Nanobody mutations on a cytochrome b561 surface

On one face of this target, a phenylalanine sits on a helix with its ring open to a binder, surrounded by charged side chains. What should a nanobody place against it, and what should it offer the neighbours? The target is cytochrome b561 from Pseudomonadaceae, and the sequence may be one domain of it.

Target sequence: MIRFHGQAATHNAGLLIGRLCRHFHHKGSIETMEDGAQVRFDFGQCRMRAVAEHLLLDCQVADEPAGQRMRFVLEDHLLRFARHETLQLEWQAAPLEDDA

Starting nanobody: QVQLVETGGGLVQAGGSLRLSCAASGSLSDLSVMGWFRQAPGKEREFVATIFLVTGSPYYADSVKGRFTISRDNGKNMVYLQMHSLKPEDTAIYYCAAGDVVYPDRESEYDYWGQGTQVTVSS

Modelled complex:
């Protein structure tokens, strides 16, 4: 399991989460929550939250290739759904654990 | 509606190179990728490579990594597959495809398909 975070400054986080949920309805499992939603695919999951002026993404994936897929899919869809807003997604990978 | 047209197929000797082109017409705004599948005689169609249209990020099948390069022009309407170090097992009909994907290597994720172009690699 690999965990990593994403964030973007936006006034429209709730709208973007809603658009993602409607779009991914037929491609993965969607669970709505008070502060956002969680999408689950075969290769991993992403918890999406609207917090203040930010969209926050918390992703868990099986391995690094799955992480690359998750980032590509999320970037593509969020950037297209932002319409008149220029989103900049910033990713923070979790440090690799030592094998002590 | 989107229409895809492949060009660039042909006959080449093993170790040689070819460049395939795919021209798209219509609106690509609802699509995440354009890419390539191939089908050898008597086999199922298999994924080759795809490129994400917003980011330009490429994604390859393991069998072609390091030998094939997918790219696109500055516009959104042309995608290229540069093939190097071709092998006889690369012989197939190559299809351009486009879709809005979560699983870029799954054929069922792609809604639009070209007619295909033949690539034949002789030993």
């Amino acid at each position: 399991m690999i965990r990593f975070h994403g964030q973007a400054a936006t006034h429209n986080a709730g709208l973007l989460i809603g658009r993602l949920c409607r779009h991914f309805h037929h491609k993965g499992s969607i669970e709505t929550m008070e502060d956002g939603a969680q999408v689950r695919f075969d290769f991993g999951q992403c918890r999406m939250r609207a917090v203040a002026e930010h969209l926050l993404l918390d992703c868990q994936v099986a391995d690094e290739p799955a992480g690359q897929r998750m980032r590509f899919v999320l970037e593509d869809h969020l950037l297209r759904f932002a319409r008149h807003e220029t989103l900049q997604l910033e990713w923070q990978a979790a440090p690799l654990e030592d094998d002590a | 509606q989107v229409q895809l047209v492949e060009t660039g197929g042909g006959l080449v000797q093993a170790g040689g190179s070819l460049r395939l082109s795919c021209a798209a017409s219509g609106s690509l705004s609802d699509l995440s990728v354009m890419g390539w599948f191939r089908q050898a005689p008597g086999k199922e169609r298999e994924f080759v490579a795809t490129i994400f249209l917003v980011t330009g990020s490429p994604y390859y099948a393991d069998s072609v990594k390091g030998r094939f390069t997918i790219s696109r022009d500055n516009g959104k309407n042309m995608v290229y597959l540069q093939m190097h170090s071709l092998k006889p097992e690369d012989t197939a009909i190559y299809y351009c495809a486009a879709g809005d994907v979560v699983y870029p290597d799954r054929e069922s994720e792609y809604d639009y398909w070209g007619q295909g172009t033949q690539v034949t690699v002789s030993s």

Numbering runs straight along each chain, not by an antibody scheme. Every structure and every change in binding here is a computed prediction, not a measurement.

The phenylalanine is target Phe72. Near it on the helices lie target Arg69, Glu75, Asp76 and Arg80, while target Lys27, Phe41, Asp42 and Phe43 form a second patch. In the starting model, binder CDR2 covers Phe72 and binder CDR3 reaches the second patch. This starting design is the first parent; a mutant replaces it only when predicted to bind better.

1. Problem: Binder Val102, in CDR3, packs against target Phe24, Lys27, Phe41 and Phe43. The mutation is valine 102 to isoleucine, which adds one carbon. Does a slightly larger greasy side chain help here?
Solution: The mutant ranks worse by the model, so the parent stays. The model gives no reliable placement for it, so no new contacts can be read. Perhaps the space around residue 102 has little room for extra bulk.

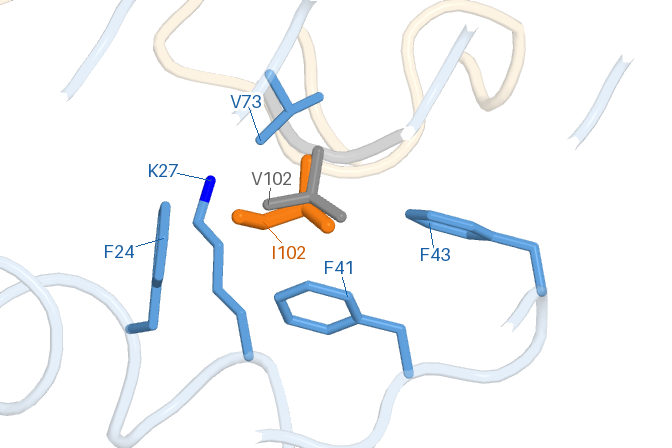
Binder valine 102 to isoleucine, old side chain gray and new one orange, with target Phe24, Lys27, Phe41, Phe43 and Val73 in blue. These views use one predicted model apiece and draw its polar contacts as dashes; only those that persist from model to model count as bonds in the text.

2. Problem: Two CDR2 mutations come together: serine 57 to histidine and proline 58 to tyrosine. Binder Ser57 packs on target Phe72, and binder Pro58 only grazes it. What might two larger, ring-bearing side chains do?
Solution: Predicted affinity rises, and this mutant becomes the parent. His57 still packs on Phe72 and adds a hydrogen bond to target Glu75; Tyr58 touches Phe72 no more than the proline did. Neighbouring binder Tyr59 also gains contacts with target Arg69 and Phe72. A polar ring suits a spot between an aromatic and an acid, but the pair was never split, so neither mutation can claim the gain.

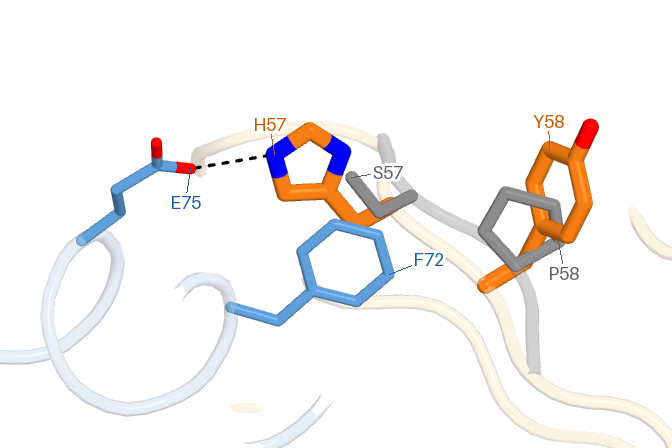
Binder serine 57 to histidine and proline 58 to tyrosine, with target Phe72 and Glu75.

3. Problem: Back in CDR3, valine 102 to tyrosine is paired with tyrosine 103 to glutamate. Val102 fills the same greasy patch as before, while binder Tyr103 packs on target Asp42 and Phe43 and hydrogen-bonds to the backbone of Asp42. Can the loop take a ring at one position and an acid at the next?
Solution: The modelled interaction gets much weaker, and the parent is kept. No dependable pose emerges. A negative charge brought near target Asp42 probably repels it, and the bulk at 102 may also hurt; the pair doesn't say which matters more.

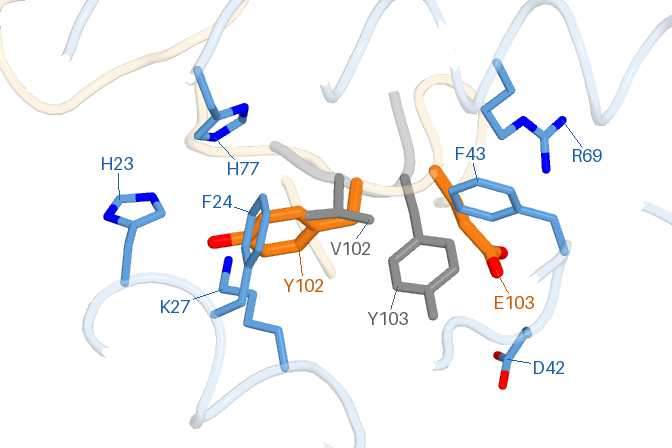
Binder valine 102 to tyrosine and tyrosine 103 to glutamate, with target His23, Phe24, Lys27, Asp42, Phe43, Arg69 and His77.

4. Problem: Binder Leu31, in CDR1, makes only slight contact with target Arg80. The mutation is leucine 31 to phenylalanine. Does an aromatic ring find more to hold at this edge?
Solution: It is a poorer predicted binder, and the parent remains. Phe31 keeps no lasting contact with the target, although binder Thr55 now packs on target Asp76. These contacts don't explain the drop.

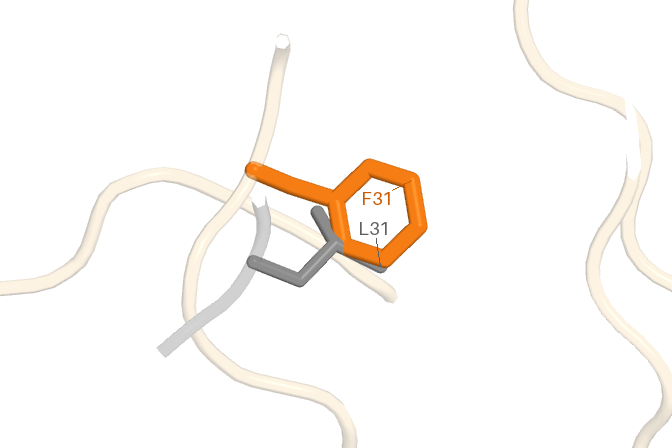
Binder leucine 31 to phenylalanine, with no target residue close enough to be drawn.

5. Problem: Leucine 31 to phenylalanine returns, now joined by proline 104 to tryptophan in CDR3. Binder Pro104 packs on target Arg69. What does a large, flat ring system change there?
Solution: By the model, this mutant is far more likely to bind, and it is the new parent. Trp104 packs on both Arg69 and Phe72, while Phe31 merely brushes Arg80. Since the Phe31 mutation alone ranked worse against this same parent, the gain appears to depend on Trp104, whose broad aromatic surface can cover more of the target than proline.

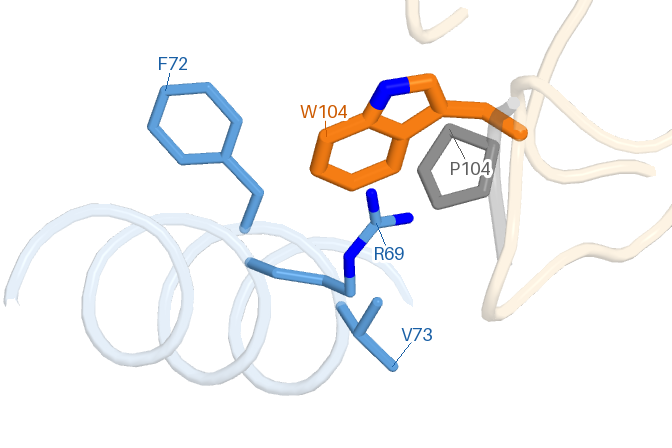
Binder proline 104 to tryptophan, with target Arg69, Phe72 and Val73.

6. Problem: The next mutation is tryptophan 104 to valine, taking away the ring that packs on target Arg69 and Phe72. Is any greasy side chain enough at this position?
Solution: Predicted affinity falls sharply, and the parent holds. Val104 just grazes Arg69 and no longer reaches Phe72, and the salt bridge from binder Asp105 to Arg69 is lost too. Size, probably along with aromaticity, seems to be what valine lacks.

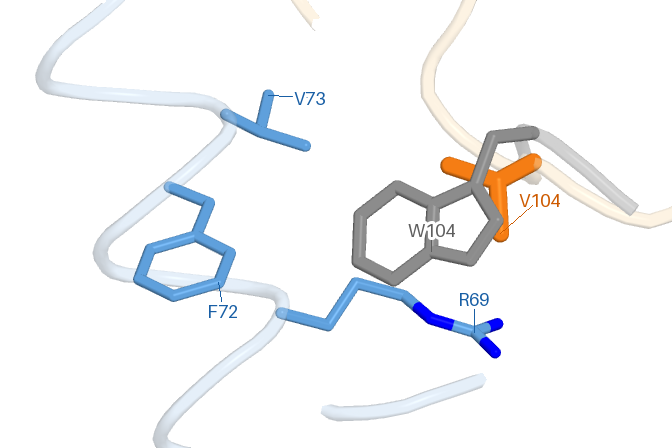
Binder tryptophan 104 to valine, with target Arg69, Phe72 and Val73.

7. Problem: Two CDR2 mutations arrive together: phenylalanine 52 to tyrosine and histidine 57 to methionine. Binder Phe52 packs on target Phe72 and Asp76; binder His57 packs on Phe72 and hydrogen-bonds to Glu75. What if the first gains a hydroxyl and the second loses its polar ring?
Solution: The mutant ranks far worse in the predictions, and the parent is unchanged. The model can't place it convincingly. Methionine can't replace histidine's hydrogen bond to Glu75, which may be part of the loss, but the share due to Tyr52 is unknown.

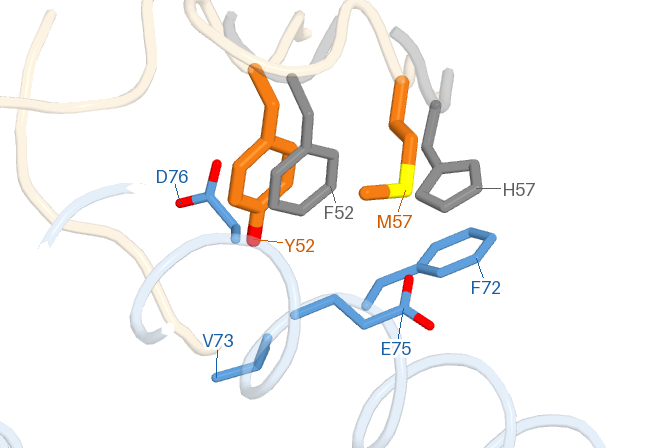
Binder phenylalanine 52 to tyrosine and histidine 57 to methionine, with target Phe72, Val73, Glu75 and Asp76.

8. Problem: In CDR3, tyrosine 103 to histidine comes with glutamate 109 to alanine. Tyr103 hydrogen-bonds to target Asp42, side chain and backbone, and packs on Asp42, Phe43 and Arg69. Binder Glu109 forms a salt bridge with target Lys27. How much of this can a smaller ring and a neutral stub preserve?
Solution: The modelled interaction gets weaker, so the parent stays in place. His103 keeps a hydrogen bond to the Asp42 side chain but loses the one to its backbone and the packing on Phe43. Ala109 has no charge to offer Lys27, though binder Asp100 now forms a salt bridge with it. Either loss could matter.

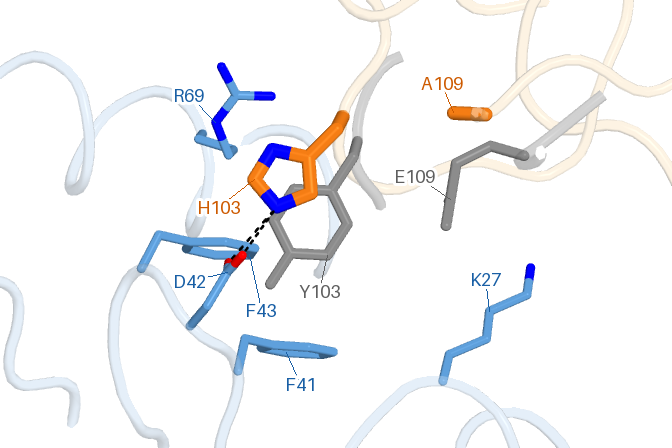
Binder tyrosine 103 to histidine and glutamate 109 to alanine, with target Lys27, Phe41, Asp42, Phe43 and Arg69.

9. Problem: Tyrosine 103 to proline is combined with arginine 106 to tyrosine. Both old residues serve target Asp42: Tyr103 by hydrogen bonds and packing, binder Arg106 by a salt bridge. Can Asp42 do without them?
Solution: This is a much poorer predicted binder, and the parent survives. No trustworthy interface is modelled. Proline's side chain can't hydrogen-bond and tyrosine lacks arginine's positive charge, so the acid probably loses its partners, though the two effects can't be separated.

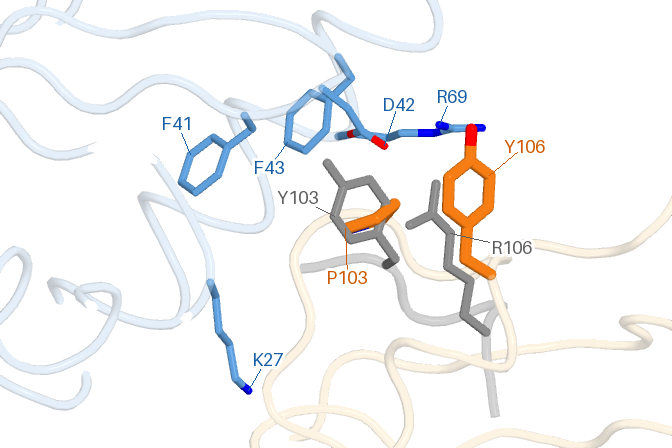
Binder tyrosine 103 to proline and arginine 106 to tyrosine, with target Lys27, Phe41, Asp42, Phe43 and Arg69.

10. Problem: Phenylalanine 31 to leucine restores the starting residue in CDR1, while valine 54 to alanine trims CDR2. Phe31 barely meets target Arg80; binder Val54 packs on target Leu79 and Arg80. Does the trimming cost anything?
Solution: Predicted affinity hardly moves, and the parent is retained. Leu31 touches Arg80 as lightly as Phe31 did, and Ala54 still packs on Arg80 but not on Leu79. This edge may contribute little, or two small effects may cancel.

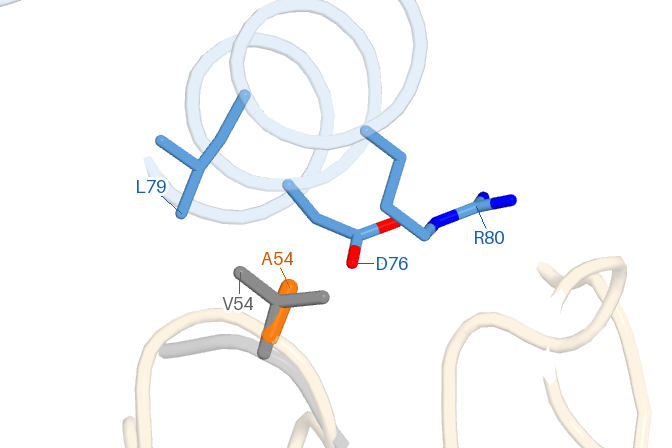
Binder valine 54 to alanine, with target Asp76, Leu79 and Arg80.

11. Problem: A single mutation now, tyrosine 103 to aspartate. The tyrosine hydrogen-bonds to target Asp42 and packs on Asp42, Phe43 and Arg69. Could an acid take its place, with Arg69 nearby?
Solution: The mutant is far less likely to bind, by the model, and the parent carries on. Its pose is too uncertain to read contacts from. With nothing else changed, the loss belongs to this position: aspartate gives up the aromatic ring and probably sets a negative charge against Asp42.

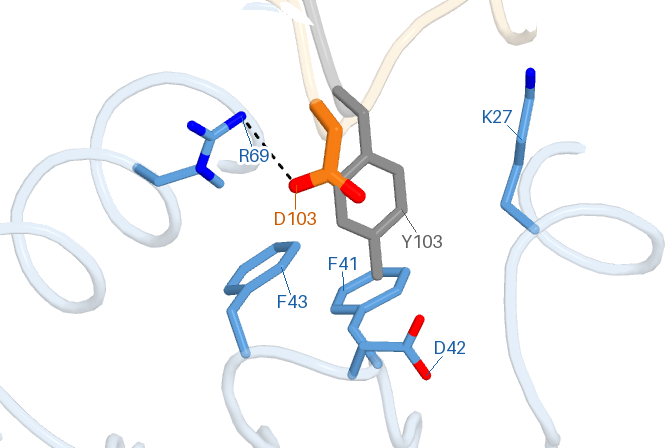
Binder tyrosine 103 to aspartate, with target Lys27, Phe41, Asp42, Phe43 and Arg69.

12. Problem: Serine 32 to leucine in CDR1 joins tyrosine 59 to alanine in CDR2. Binder Ser32 lightly touches target Asp76 and Arg80, and binder Tyr59 packs on target Gln68. Can new contact at one site pay for lost contact at the other?
Solution: Apparently not: the pair ranks worse in the predictions, and the parent keeps its place. Leu32 packs on Asp76, His77 and Arg80, while Ala59 holds nothing steadily. Leucine offers those polar neighbours no polar partner, which may be why the added contact doesn't pay.

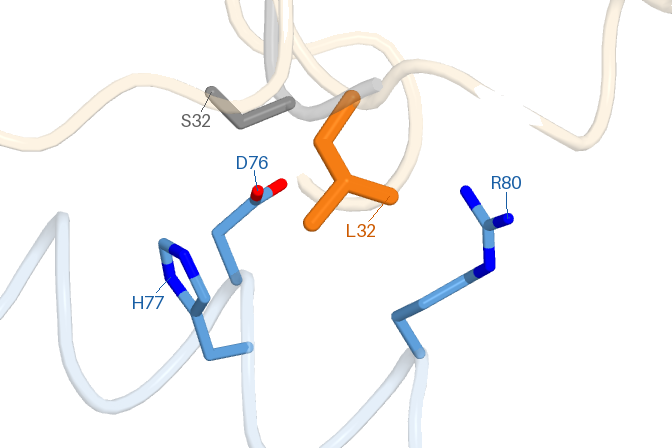
Binder serine 32 to leucine, with target Asp76, His77 and Arg80.

13. Problem: Binder Ser29, in CDR1, has only a faint contact with target Arg80. The mutation is serine 29 to asparagine, one polar side chain for a larger one. Does the extra reach count?
Solution: The model sees no real difference, and the parent is not replaced. Asn29 touches Arg80 as faintly as before, which fits a position at the margin of the interface.

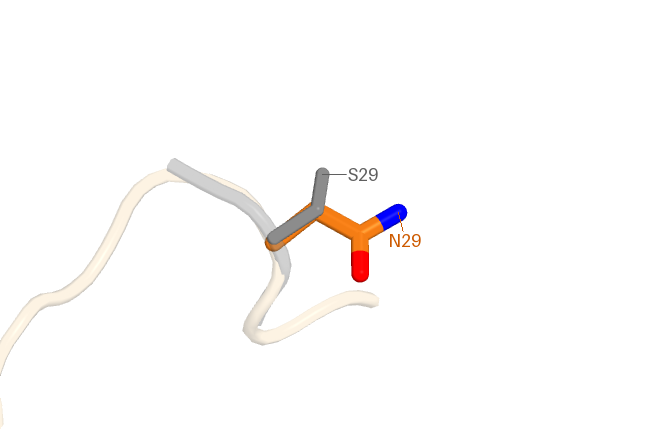
Binder serine 29 to asparagine, with no target residue close enough to be drawn.

14. Problem: Phenylalanine 31 to glycine removes a side chain that only skims target Arg80, and glutamate 109 to lysine reverses the charge that forms a salt bridge with target Lys27. What follows?
Solution: Predicted affinity falls, and the parent is kept. Gly31 still skims Arg80, but Lys109 has no steady contact. Asp100 again forms a salt bridge with Lys27, yet that doesn't rescue the mutant. Two positive charges near each other likely repel, though glycine's part is untested.

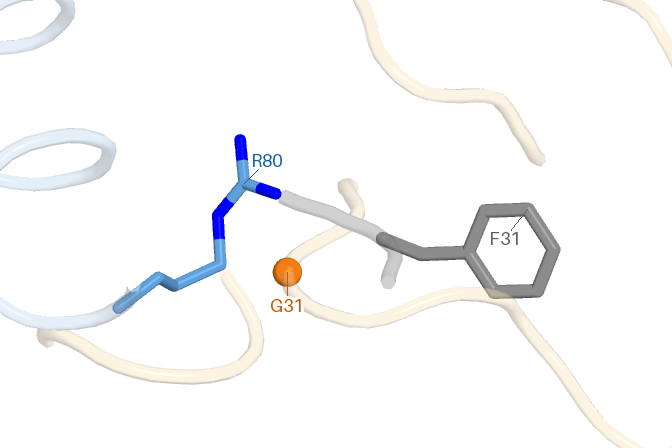
Binder phenylalanine 31 to glycine, with target Arg80.

15. Problem: Binder Tyr59, in CDR2, packs on target Gln68. The mutation is tyrosine 59 to valine, giving up a ring and a hydroxyl for a small greasy side chain. Is that a loss?
Solution: No, this is a better predicted binder, and it becomes the parent. Val59 packs on target Phe72 instead of Gln68. A greasy side chain against an aromatic ring is a natural match, which may explain the gain.

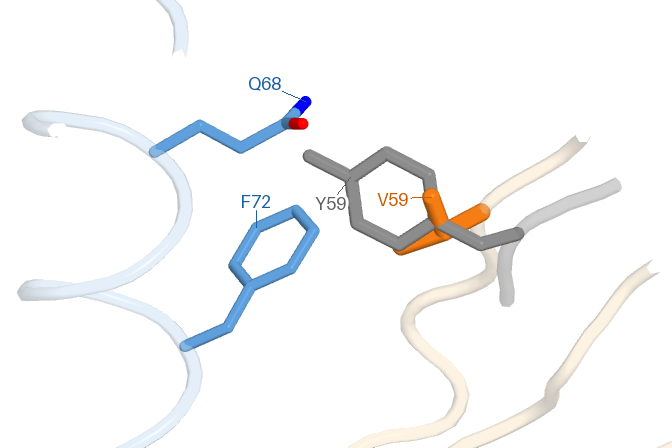
Binder tyrosine 59 to valine, with target Gln68 and Phe72.

16. Problem: Threonine 55 to tryptophan in CDR2 is paired with aspartate 105 to tyrosine in CDR3. Binder Thr55 packs on target Glu75, and binder Asp105 forms a salt bridge with target Arg69. Are two more aromatic rings welcome?
Solution: The modelled interaction becomes much weaker, so the parent stands. The mutant has no settled pose. Tyrosine can't supply the negative charge that pairs with Arg69, and tryptophan may be too bulky beside Glu75; the blame can't be divided.

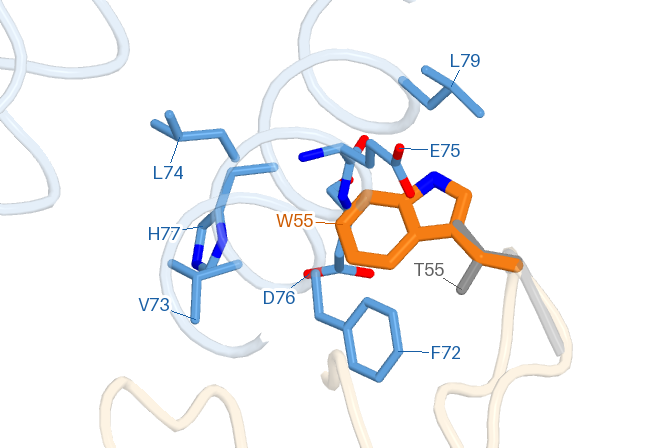
Binder threonine 55 to tryptophan, laid onto the earlier design's pose, with target Phe72, Val73, Leu74, Glu75, Asp76, His77 and Leu79.

17. Problem: Tyrosine 58 to phenylalanine and tyrosine 103 to leucine each remove a hydroxyl. Binder Tyr58 scarcely meets target Phe72, while Tyr103 hydrogen-bonds to the backbone of target Asp42 and packs on Asp42, Phe43 and Arg69. Is greasy packing alone sufficient?
Solution: The mutant is less likely to bind, by the model, and the parent is not displaced. Phe58 behaves much like Tyr58. Leu103 still packs on Phe43 and Arg69 but loses Asp42, and the salt bridge from Arg106 to Asp42 goes too. Leucine can't make the lost hydrogen bond, a likely part of the cause.

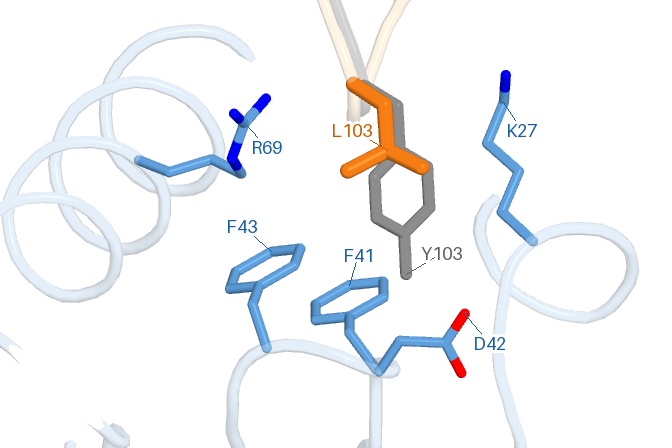
Binder tyrosine 103 to leucine, with target Lys27, Phe41, Asp42, Phe43 and Arg69.

The best design overall is therefore the Val59 mutant, which also carries Phe31, His57, Tyr58 and Trp104. It ranks far better than the starting nanobody in the predictions.

Final nanobody: QVQLVETGGGLVQAGGSLRLSCAASGSLSDFSVMGWFRQAPGKEREFVATIFLVTGHYVYADSVKGRFTISRDNGKNMVYLQMHSLKPEDTAIYYCAAGDVVYWDRESEYDYWGQGTQVTVSS

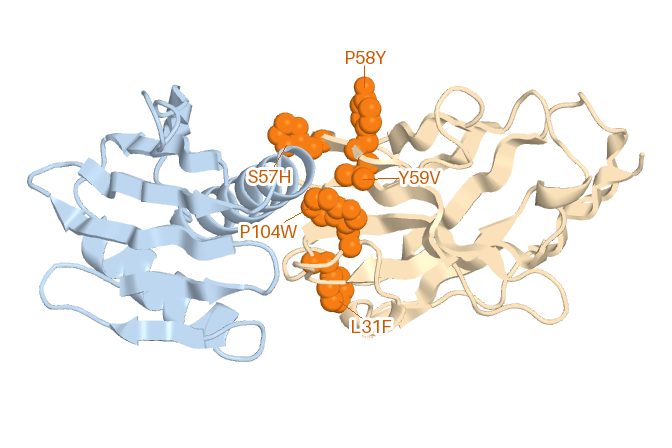
The whole final complex, target pale blue and binder pale orange, with the side chains that differ from the start as orange spheres.

What does this target want from a binder? Around target Phe72, the predictions favor greasy and aromatic surface: tryptophan at binder 104, clearly better than valine, and valine at 59. Phenylalanine at 52 and histidine at 57, which also reaches Glu75, belong to the best design, but their replacements were tried only together.

At target Asp42, the predictions favor tyrosine at binder 103. Aspartate alone fails badly there, and glutamate, proline, histidine and leucine all rank worse in pairs. Arginine at 106 supplies a matching positive charge. For target Lys27 and Arg69, acids at 109 and 105 look worth keeping, though the evidence again comes from pairs. Valine at 102 seems to fit closely, since even isoleucine ranks worse. Binder Asp100, which contacts target His23, Lys27, His77 and Arg80, was never changed, so its value is untested.

The predictions advise against placing acids near Asp42, giving up the charges that pair with Lys27 and Arg69, or adding bulk at 102. They also suggest spending little effort on binder 29, at the rim, where serine and asparagine score alike.